The target is a transposase family protein from Gemella, possibly just one domain of it, with this sequence: MCNYSKSLKTTLQITDENIKILDKTEKIEINGCIHLVYYGVLEASSSSCPHCGKCEITNNGYRKVKVKMPTISDKSAILYLNKQRFICKDCRKSFTAQTTEVRKNSNTSKNLRAGIIKRLSKENTSKEIAESCAVSTNTVLRIQSDLSKTLERPKTLPYY

The starting design is a minibinder of 63 residues: NPAARFKRFLRMLAPALDVLQERAEEEGYSDEEFEREFNRLKDRVAARFLREEAERERRRRRQ

Predicted starting complex, target first:
């Protein structure tokens, strides 16, 4: 029997109703640093295939991802999120439940991303930001790269 | 200097992001609502930034 915790969900600042947080926490020590470990499940509320738009969808297991969360009480925080997978009976393509809480292909929570963006606007190096946010330098560079792409000219806008 | 240009963009974006985060908390935005507004904010700030940067370039070349 899986017990879910509303208080842990609040602690992690997760508001997506499709995410449930298990009433289970762990502390692990890696290289002298304490990491808080949480577990969650993401089940889709969507009833349509994102590839073809049809509604004949069946469960196809789960995919676990590791999500870096903002620090809690000066400790690193990690969420293992078990995302529900599906297969569409009509187009036979598979897909995974999505959440705006975790950016696709980044495994970084929206709140951690916001903190990193604010620090990038200041006179901080990528290394300094990575250290203070307890993320890799590559994570900071990915966020920076994604923002840089926003400055690209839209291909569909005419100009002369 | 491309690094300085990007930094100027971020200096325009960061205070707008603060305002969005405050409004999201006060009005109880869902995660989907916040992400939509964040993407709209990025596009709006980028468009404004690019217009202002083009104006800076024109003034600099006149001198």
């Amino acid at each position: 029997m899986c017990n879910y915790s509303k208080s842990l969900k609040t602690t992690l600042q997760i508001t997506d109703e499709n995410i449930k947080i298990l009433d289970k926490t762990e502390k692990i020590e890696i290289n002298g640093c304490i990491h808080l470990v949480y577990y969650g499940v993401l089940e889709a509320s969507s009833s349509s295939c994102p590839h073809c738009g049809k509604c004949e969808i069946t469960n196809n297991g789960y995919r676990k991802v590791k999500v870096k969360m903002p620090t809690i009480s000066d400790k690193s925080a990690i969420l293992y999120l078990n995302k529900q997978r599906f297969i569409c009976k009509d187009c036979r393509k598979s897909f995974t439940a999505q959440t705006t809480e975790v950016r696709k292909n980044s495994n970084t929570s929206k709140n951690l991303r916001a903190g990193i963006i604010k620090r990038l606007s200041k006179e901080n190096t990528s290394k300094e930001i990575a250290e203070s946010c307890a993320v890799s330098t590559n994570t900071v560079l990915r966020i920076q790269s994604d923002l840089s792409k926003t400055l690209e000219r839209p291909k569909t806008l005419p100009y002369y | 200097n491309p690094a300085a240009r990007f930094k100027r963009f971020l200096r325009m974006l960061a205070p707008a992001l603060d305002v969005l985060q405050e409004r999201a908390e006060e009005e109880g935005y869902s995660d989907e609502e916040f992400e939509r507004e964040f993407n709209r904010l990025k596009d709006r700030v980028a468009a404004r930034f690019l217009r202002e940067e083009a104006e800076r370039e024109r003034r600099r070349r006149r001198q």

The binder has two helices joined by a loop. Its first helix lies along the target's A114, I117, K118, L120 and S121, and reaches Q144, L147, S148 and L151. Its loop sits near the target's T15, T100 and K110, and its second helix runs back past the target's R113, I117, L147, T150 and L151. The site thus mixes nonpolar side chains with polar and charged ones.

All the structures and changes in binding described here are computed predictions, not laboratory measurements. Each candidate is made from the incumbent, the best design up to that point, and is compared with it.

## Candidate 1: positions 7 and 24

Q: In the binder's first helix, K7 hydrogen-bonds to the backbone of the target's L120 and K122 and rests against S121, while A24 has no lasting contact with the target. What happens when K7Q and A24D are made together?

A: The modelled interaction gets stronger, and this candidate becomes the incumbent. Q7 keeps the hydrogen bond to the target's L120 backbone and lies against E123. D24 settles against the target's K110 and forms a salt bridge with it. The binder shifts, and its Y29 gains a backbone hydrogen bond to K110 as well. Pairing an acid with that lysine is a plausible source of the gain, but this comparison cannot divide the credit between the substitutions.

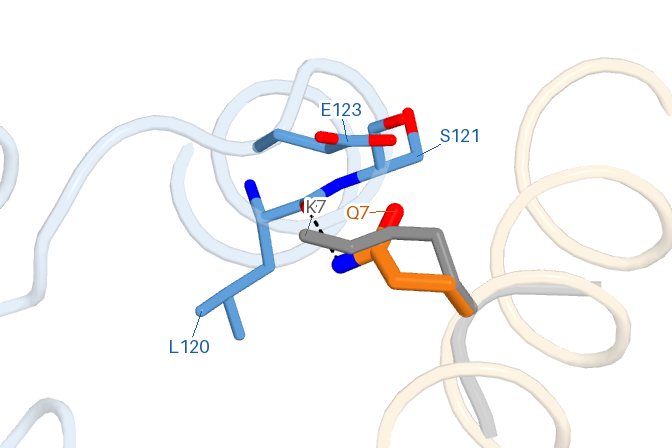
K7Q near the target's L120, S121 and E123, with the old binder laid onto the new pose, the old side chain gray, the new one orange and target residues blue. Dashes in these pictures mark polar contacts in a single prediction; the description keeps to bonds found in a majority of the models.

## Candidate 2: position 35

Q: E35, in the binder's second helix, forms a salt bridge with the target's R113. How does E35W, which puts a large aromatic ring in place of the acid, compare?

A: The predicted effect is negative, so E35 stays. The tryptophan lies against the target's R103 and R113, but the salt bridge is gone, the pose moves, and the binder's F38 loses its contact with R113. Aromatic rings can stack well on arginine, yet here that seems too little to repay the lost charge pairing and the disturbed fit.

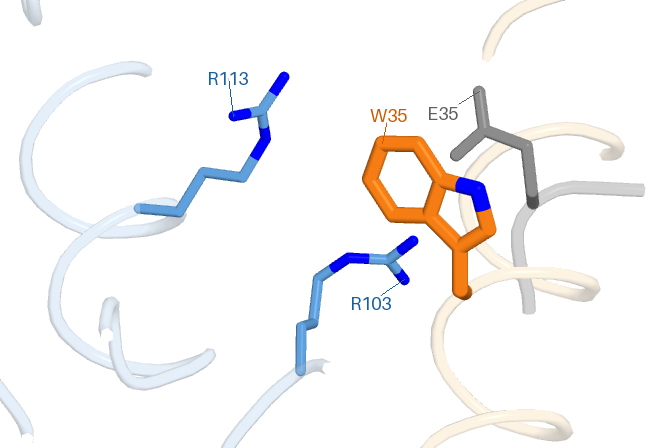
E35W with the target's R103 and R113.

## Candidate 3: position 27

Q: E27, late in the binder's first helix, does not consistently touch the target. What comes of making it nonpolar with E27L?

A: Predicted binding is essentially unchanged, and the incumbent remains. L27 is no more engaged than the glutamate was. A salt bridge appears far away, between the binder's D43 and the target's K155, without a clear benefit. The leucine presumably has no nonpolar partner within reach.

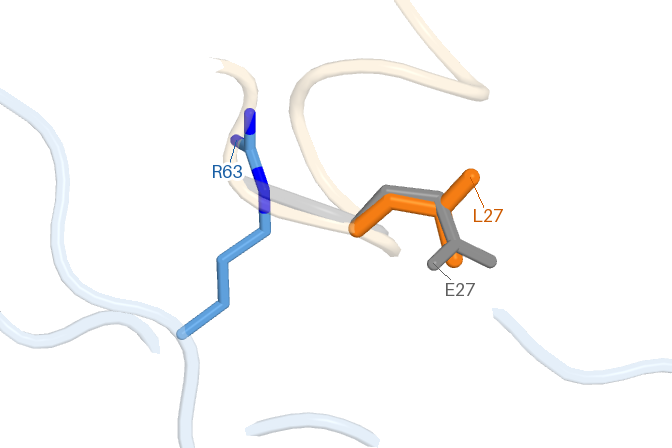
E27L and the target's R63, with the old binder laid onto the new pose.

## Candidate 4: position 50

Q: L50, in the binder's second helix, only grazes the target's L151. What does the longer, more flexible side chain of L50M do?

A: The predicted effect is neutral, and L50 is kept. Methionine does make fuller contact with the target's L151. That leucine already has the binder's F9 and F49 against it, so further nonpolar contact may have little to add.

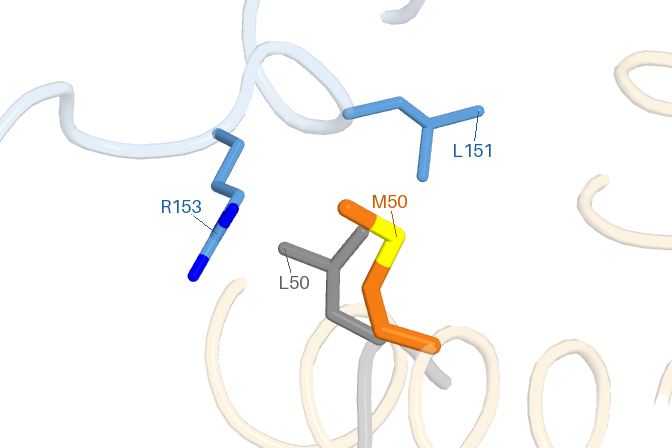
L50M with the target's L151 and R153.

## Candidate 5: position 32

Q: In the incumbent, E32 of the binder's loop holds no stable contact with the target. What follows when E32G removes the side chain?

A: This substitution is predicted to boost binding, and it is carried forward. G32 itself only brushes the target's T100, but the pose changes. The binder's F34 gains a backbone hydrogen bond to T100, its E35 comes against the target's R103, and its L17 reaches the target's K118. In exchange, the binder's D24 loses close packing with the target's K110, its Y29 loses the backbone bond to K110, and its K42 leaves the target's T150. Glycine allows backbone angles that other residues resist, so the loop may settle more comfortably. Removing a charge could also contribute.

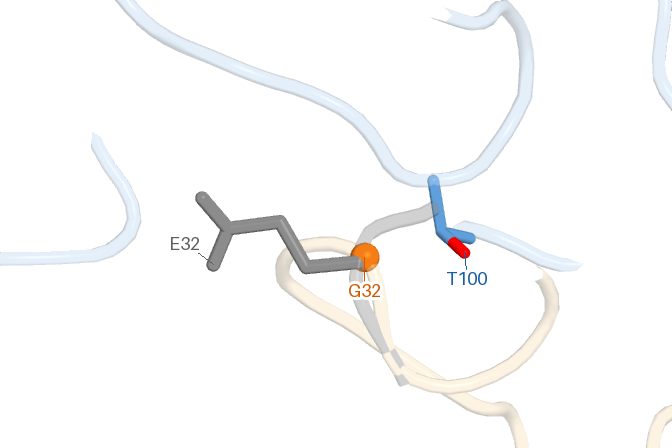
E32G beside the target's T100, with the old binder laid onto the new pose.

## Candidate 6: position 17

Q: L17, midway along the binder's first helix, nestles against the target's A114, I117 and K118. How does the smaller, more polar threonine of L17T fare?

A: The modelled interaction gets much weaker, and L17 is retained. T17 makes only faint contact with the target's A114 and I117. The binder moves and picks up contacts elsewhere, such as its L13 with the target's I117, but its Q21 loses a hydrogen bond to the target's N111 and its E35 leaves R103. Threonine is probably too short to cover this nonpolar patch, and its branching near the backbone also suits a helix less well.

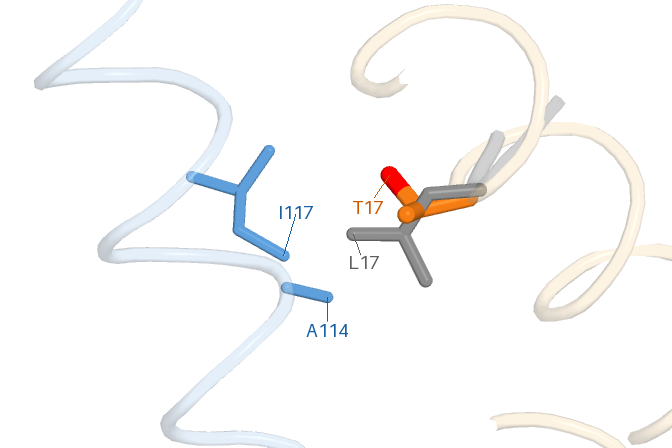
L17T with the target's A114 and I117, the old binder laid onto the new pose.

## Candidate 7: position 49

Q: F49, in the binder's second helix, rests on the target's L151. What is the effect of F49H, which supplies a smaller, more polar ring?

A: Modelled binding stays about level, and the incumbent keeps F49. Histidine still lies against the target's L151, which suggests that either ring will serve. Elsewhere, the binder's A14 replaces its L17 against the target's K118, and its F34 loses the backbone bond to the target's T100. Those contacts can evidently change without much predicted cost.

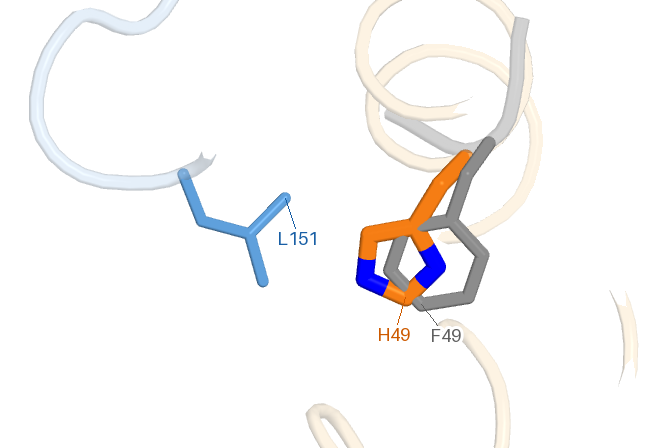
F49H with the target's L151.

## Candidate 8: position 18

Q: D18, in the binder's first helix, makes a salt bridge with the target's K118. What happens when D18K reverses the charge?

A: The reversal is predicted to diminish binding, and it is dropped. K18 finds no lasting partner. The target's K118 also loses its contact with the binder's L17 and its hydrogen bond with Q21, and the binder's F34 lets go of the target's T100. The likely cause is that an attraction has given way to like charges, loosening the contacts around K118.

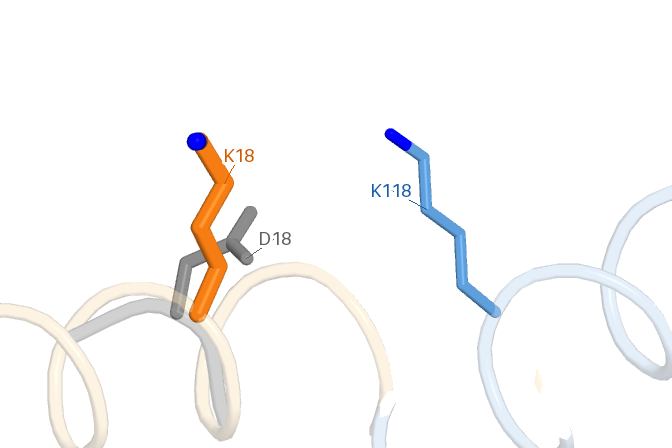
D18K with the target's K118.

## Candidate 9: position 43

Q: D43, in the binder's second helix, lightly touches the target's T150. Where does the charge reversal D43R lead?

A: It makes no appreciable difference to predicted binding, so D43 remains. R43 touches the target's T150 just as lightly. Unlike D18, this aspartate has no steady charged partner in the incumbent, which probably explains why either sign is tolerated.

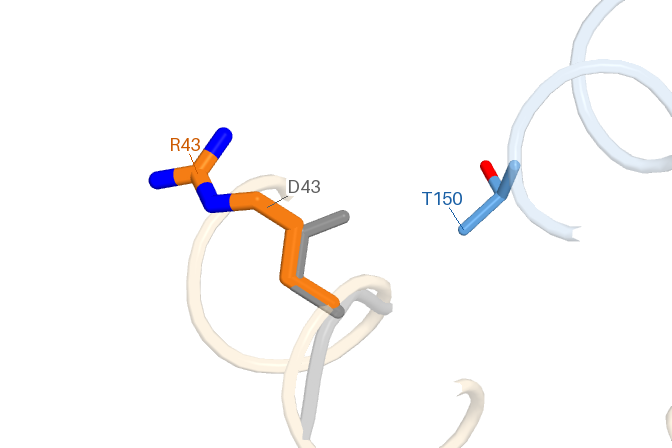
D43R with the target's T150.

## Candidate 10: position 24

Q: In the incumbent, the binder's D24 lies against the target's T15, hydrogen-bonds to it, and forms a salt bridge with K110. What does D24A, a return to the starting residue, do?

A: The predicted effect is strongly negative, and D24 stays. Alanine holds neither target residue, and the binder's L17, F34 and E35 lose contacts with the target's K118, T100 and R103, respectively. The aspartate appears to anchor this end of the helix. This isolates its value in the present design, though it does not show whether K7Q helps.

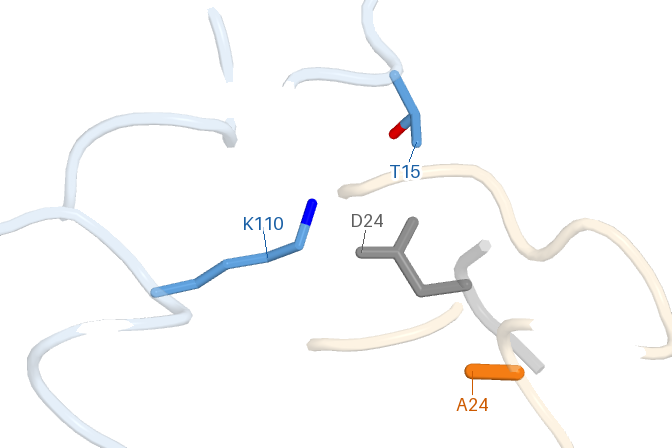
D24A with the target's T15 and K110.

## Candidate 11: position 42

Q: K42, in the binder's second helix, leans on the target's L147. What results from shortening it with K42A?

A: The predicted effect is positive, making this candidate the incumbent. A42 only skims the target's T150, but the binder's F38 now reaches the target's L147 and its N39 hydrogen-bonds to the target's R103. The binder's E35 gives up its salt bridge with the target's R113. A long, charged lysine is an imperfect partner for leucine, and removing it may let the helix seat with a phenylalanine against L147 instead. Alanine also favors helices.

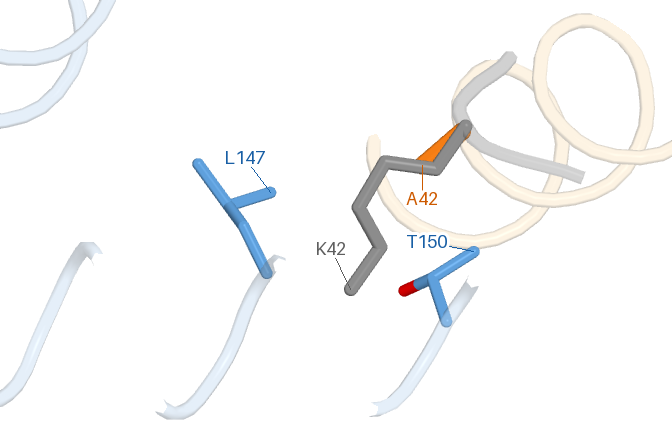
K42A with the target's L147 and T150.

## Candidate 12: position 10

Q: L10, in the binder's first helix, sits against the target's L120 and S121. How does the design respond to the long, charged side chain of L10R?

A: The modelled interaction gets far weaker, and the substitution is discarded. The prediction no longer places the binder reliably, so no new contacts can be described. A reasonable inference is that this spot needs a nonpolar side chain and cannot accommodate the bulk and charge of arginine.

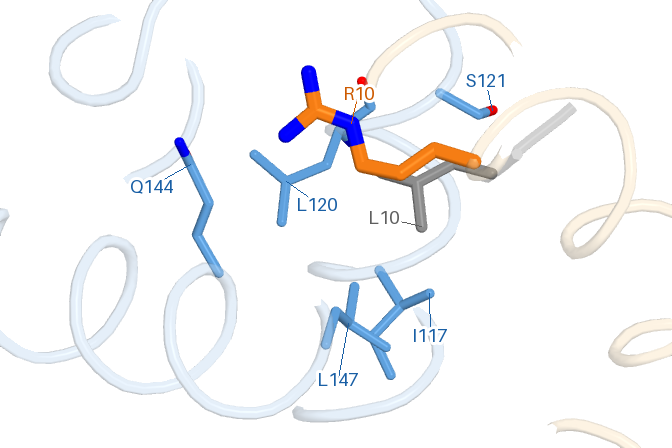
L10R among the target's I117, L120, S121, Q144 and L147.

## Candidate 13: position 9

Q: The ring of F9, in the binder's first helix, lies against the target's L151. What does F9K bring?

A: It is predicted to diminish binding sharply, so F9 is kept. K9 still touches the target's L151 and even hydrogen-bonds to its backbone, while the binder's L10 and V45 gain contacts with the target's L147 and L151, respectively. At the other end, however, the binder's D24, F34 and N39 lose contacts with the target's T15, T100 and R103. A thin, charged chain probably covers L151 less well than a broad ring, and the added hydrogen bond does not appear to compensate.

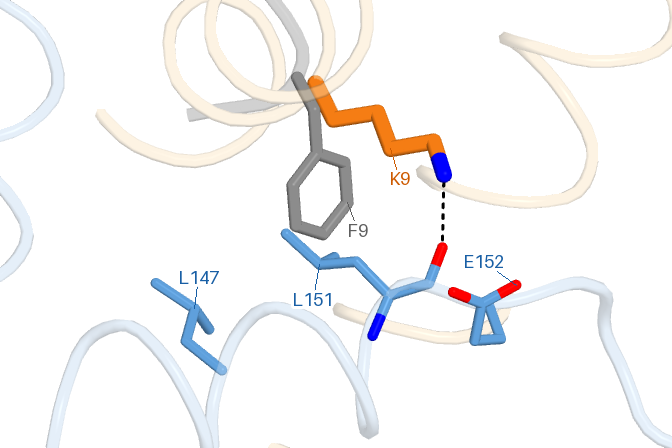
F9K with the target's L147, L151 and E152.

## Candidate 14: position 57

Q: E57, far along the binder's second helix, has no regular partner on the target. What follows from removing its charge with E57N?

A: Predicted binding holds about steady, and the incumbent is unchanged. N57 is likewise unengaged, so the position seems to lie outside the working interface. The salt bridge between the binder's D43 and the target's K155 appears again, and again brings no clear gain.

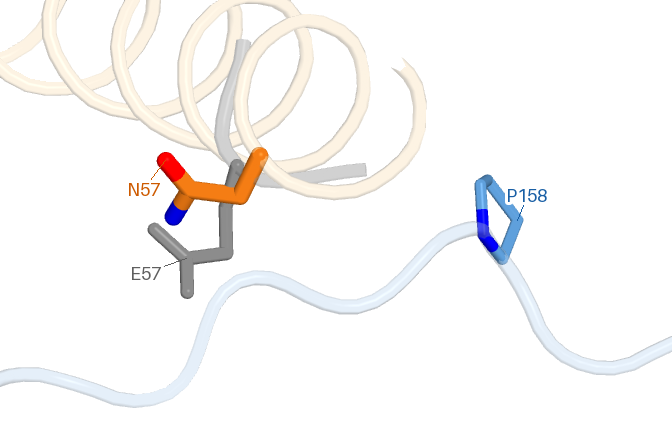
E57N and the target's P158.

## Candidate 15: position 25

Q: E25, in the binder's first helix, makes only glancing contact with the target's T15. How does E25D, which keeps the charge on a shorter side chain, compare?

A: The predicted effect is negative and large, so E25 stays. D25 has no persistent target contact, the binder's D24 loses its packing against the target's T15, and its F34 and E35 lose contacts with the target's T100 and R103. The faint original contact does not explain a drop of this size. One possibility is that aspartate, which favors helices less than glutamate does, unsettles the turn carrying D24.

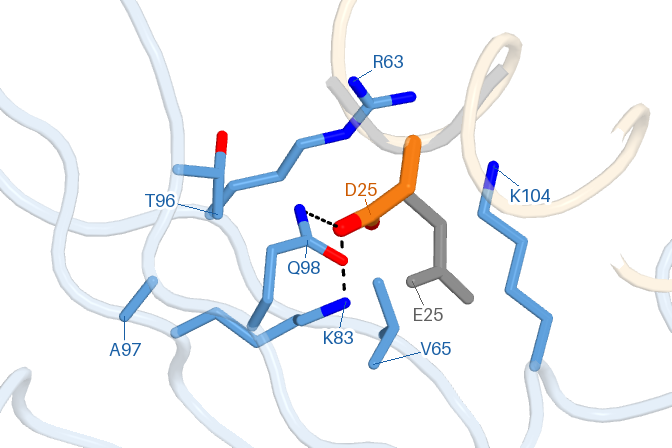
E25D near the target's R63, Q98 and K104, among others, with the old binder laid onto the new pose.

## Candidate 16: position 24

Q: The binder's D24 still contacts and hydrogen-bonds to the target's T15 while pairing with K110. What happens with D24N, which keeps nearly the same shape without the charge?

A: The modelled interaction becomes much weaker, and D24 is retained. No dependable pose emerges, so the asparagine's contacts are unknown. Since both alanine and asparagine fare badly here, the charged carboxylate probably matters more than size or hydrogen bonding alone.

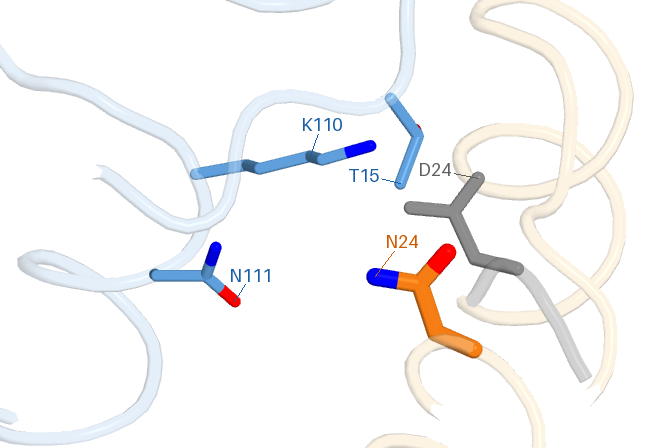
D24N with the target's T15, K110 and N111.

## The resulting design

The best design overall is candidate 11, carrying K7Q, A24D, E32G and K42A. It is predicted to bind far more strongly than the starting design, and its interface is modelled with confidence.

Its sequence is: NPAARFQRFLRMLAPALDVLQERDEEEGYSDGEFEREFNRLADRVAARFLREEAERERRRRRQ

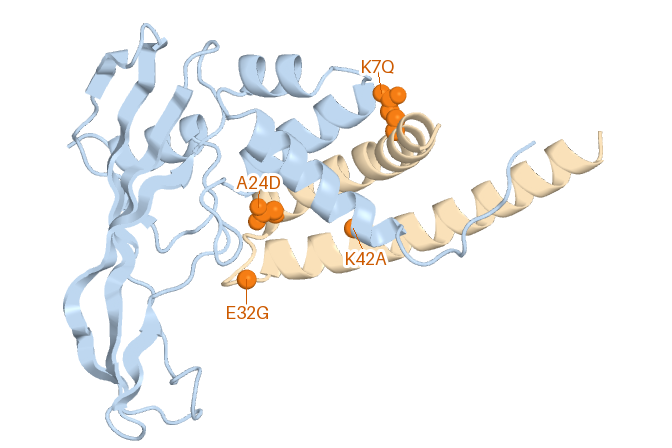
The whole final complex, with the target pale blue, the binder pale orange and the side chains that differ from the start as orange spheres.

## What this target wants

The predictions favor a nonpolar stripe along the binder's first helix: a ring at position 9 against the target's L151, and leucines at 10 and 17 against the target's L120 and S121 and its A114, I117 and K118. Charged residues at 9 or 10, or a small polar one at 17, carry large predicted costs. The binder's F6 and F38 add contact with the target's L147, though neither is varied here.

Around that stripe, the predictions favor acids facing the target's basic residues: aspartate at binder position 24 for K110, aspartate at 18 for K118, and glutamate at 35, which ends up paired with R103. Neutralizing 24, reversing the charge at 18 and placing tryptophan at 35 are changes to avoid, as is shortening the binder's E25 to aspartate.

Small residues are favored at binder positions 32 and 42, where glycine and alanine seem to let neighboring residues fit better. Glutamine at 7 is carried along, but its own contribution is unknown. Binder positions 27, 43, 49, 50 and 57 tolerate the substitutions tried, with no predicted gain.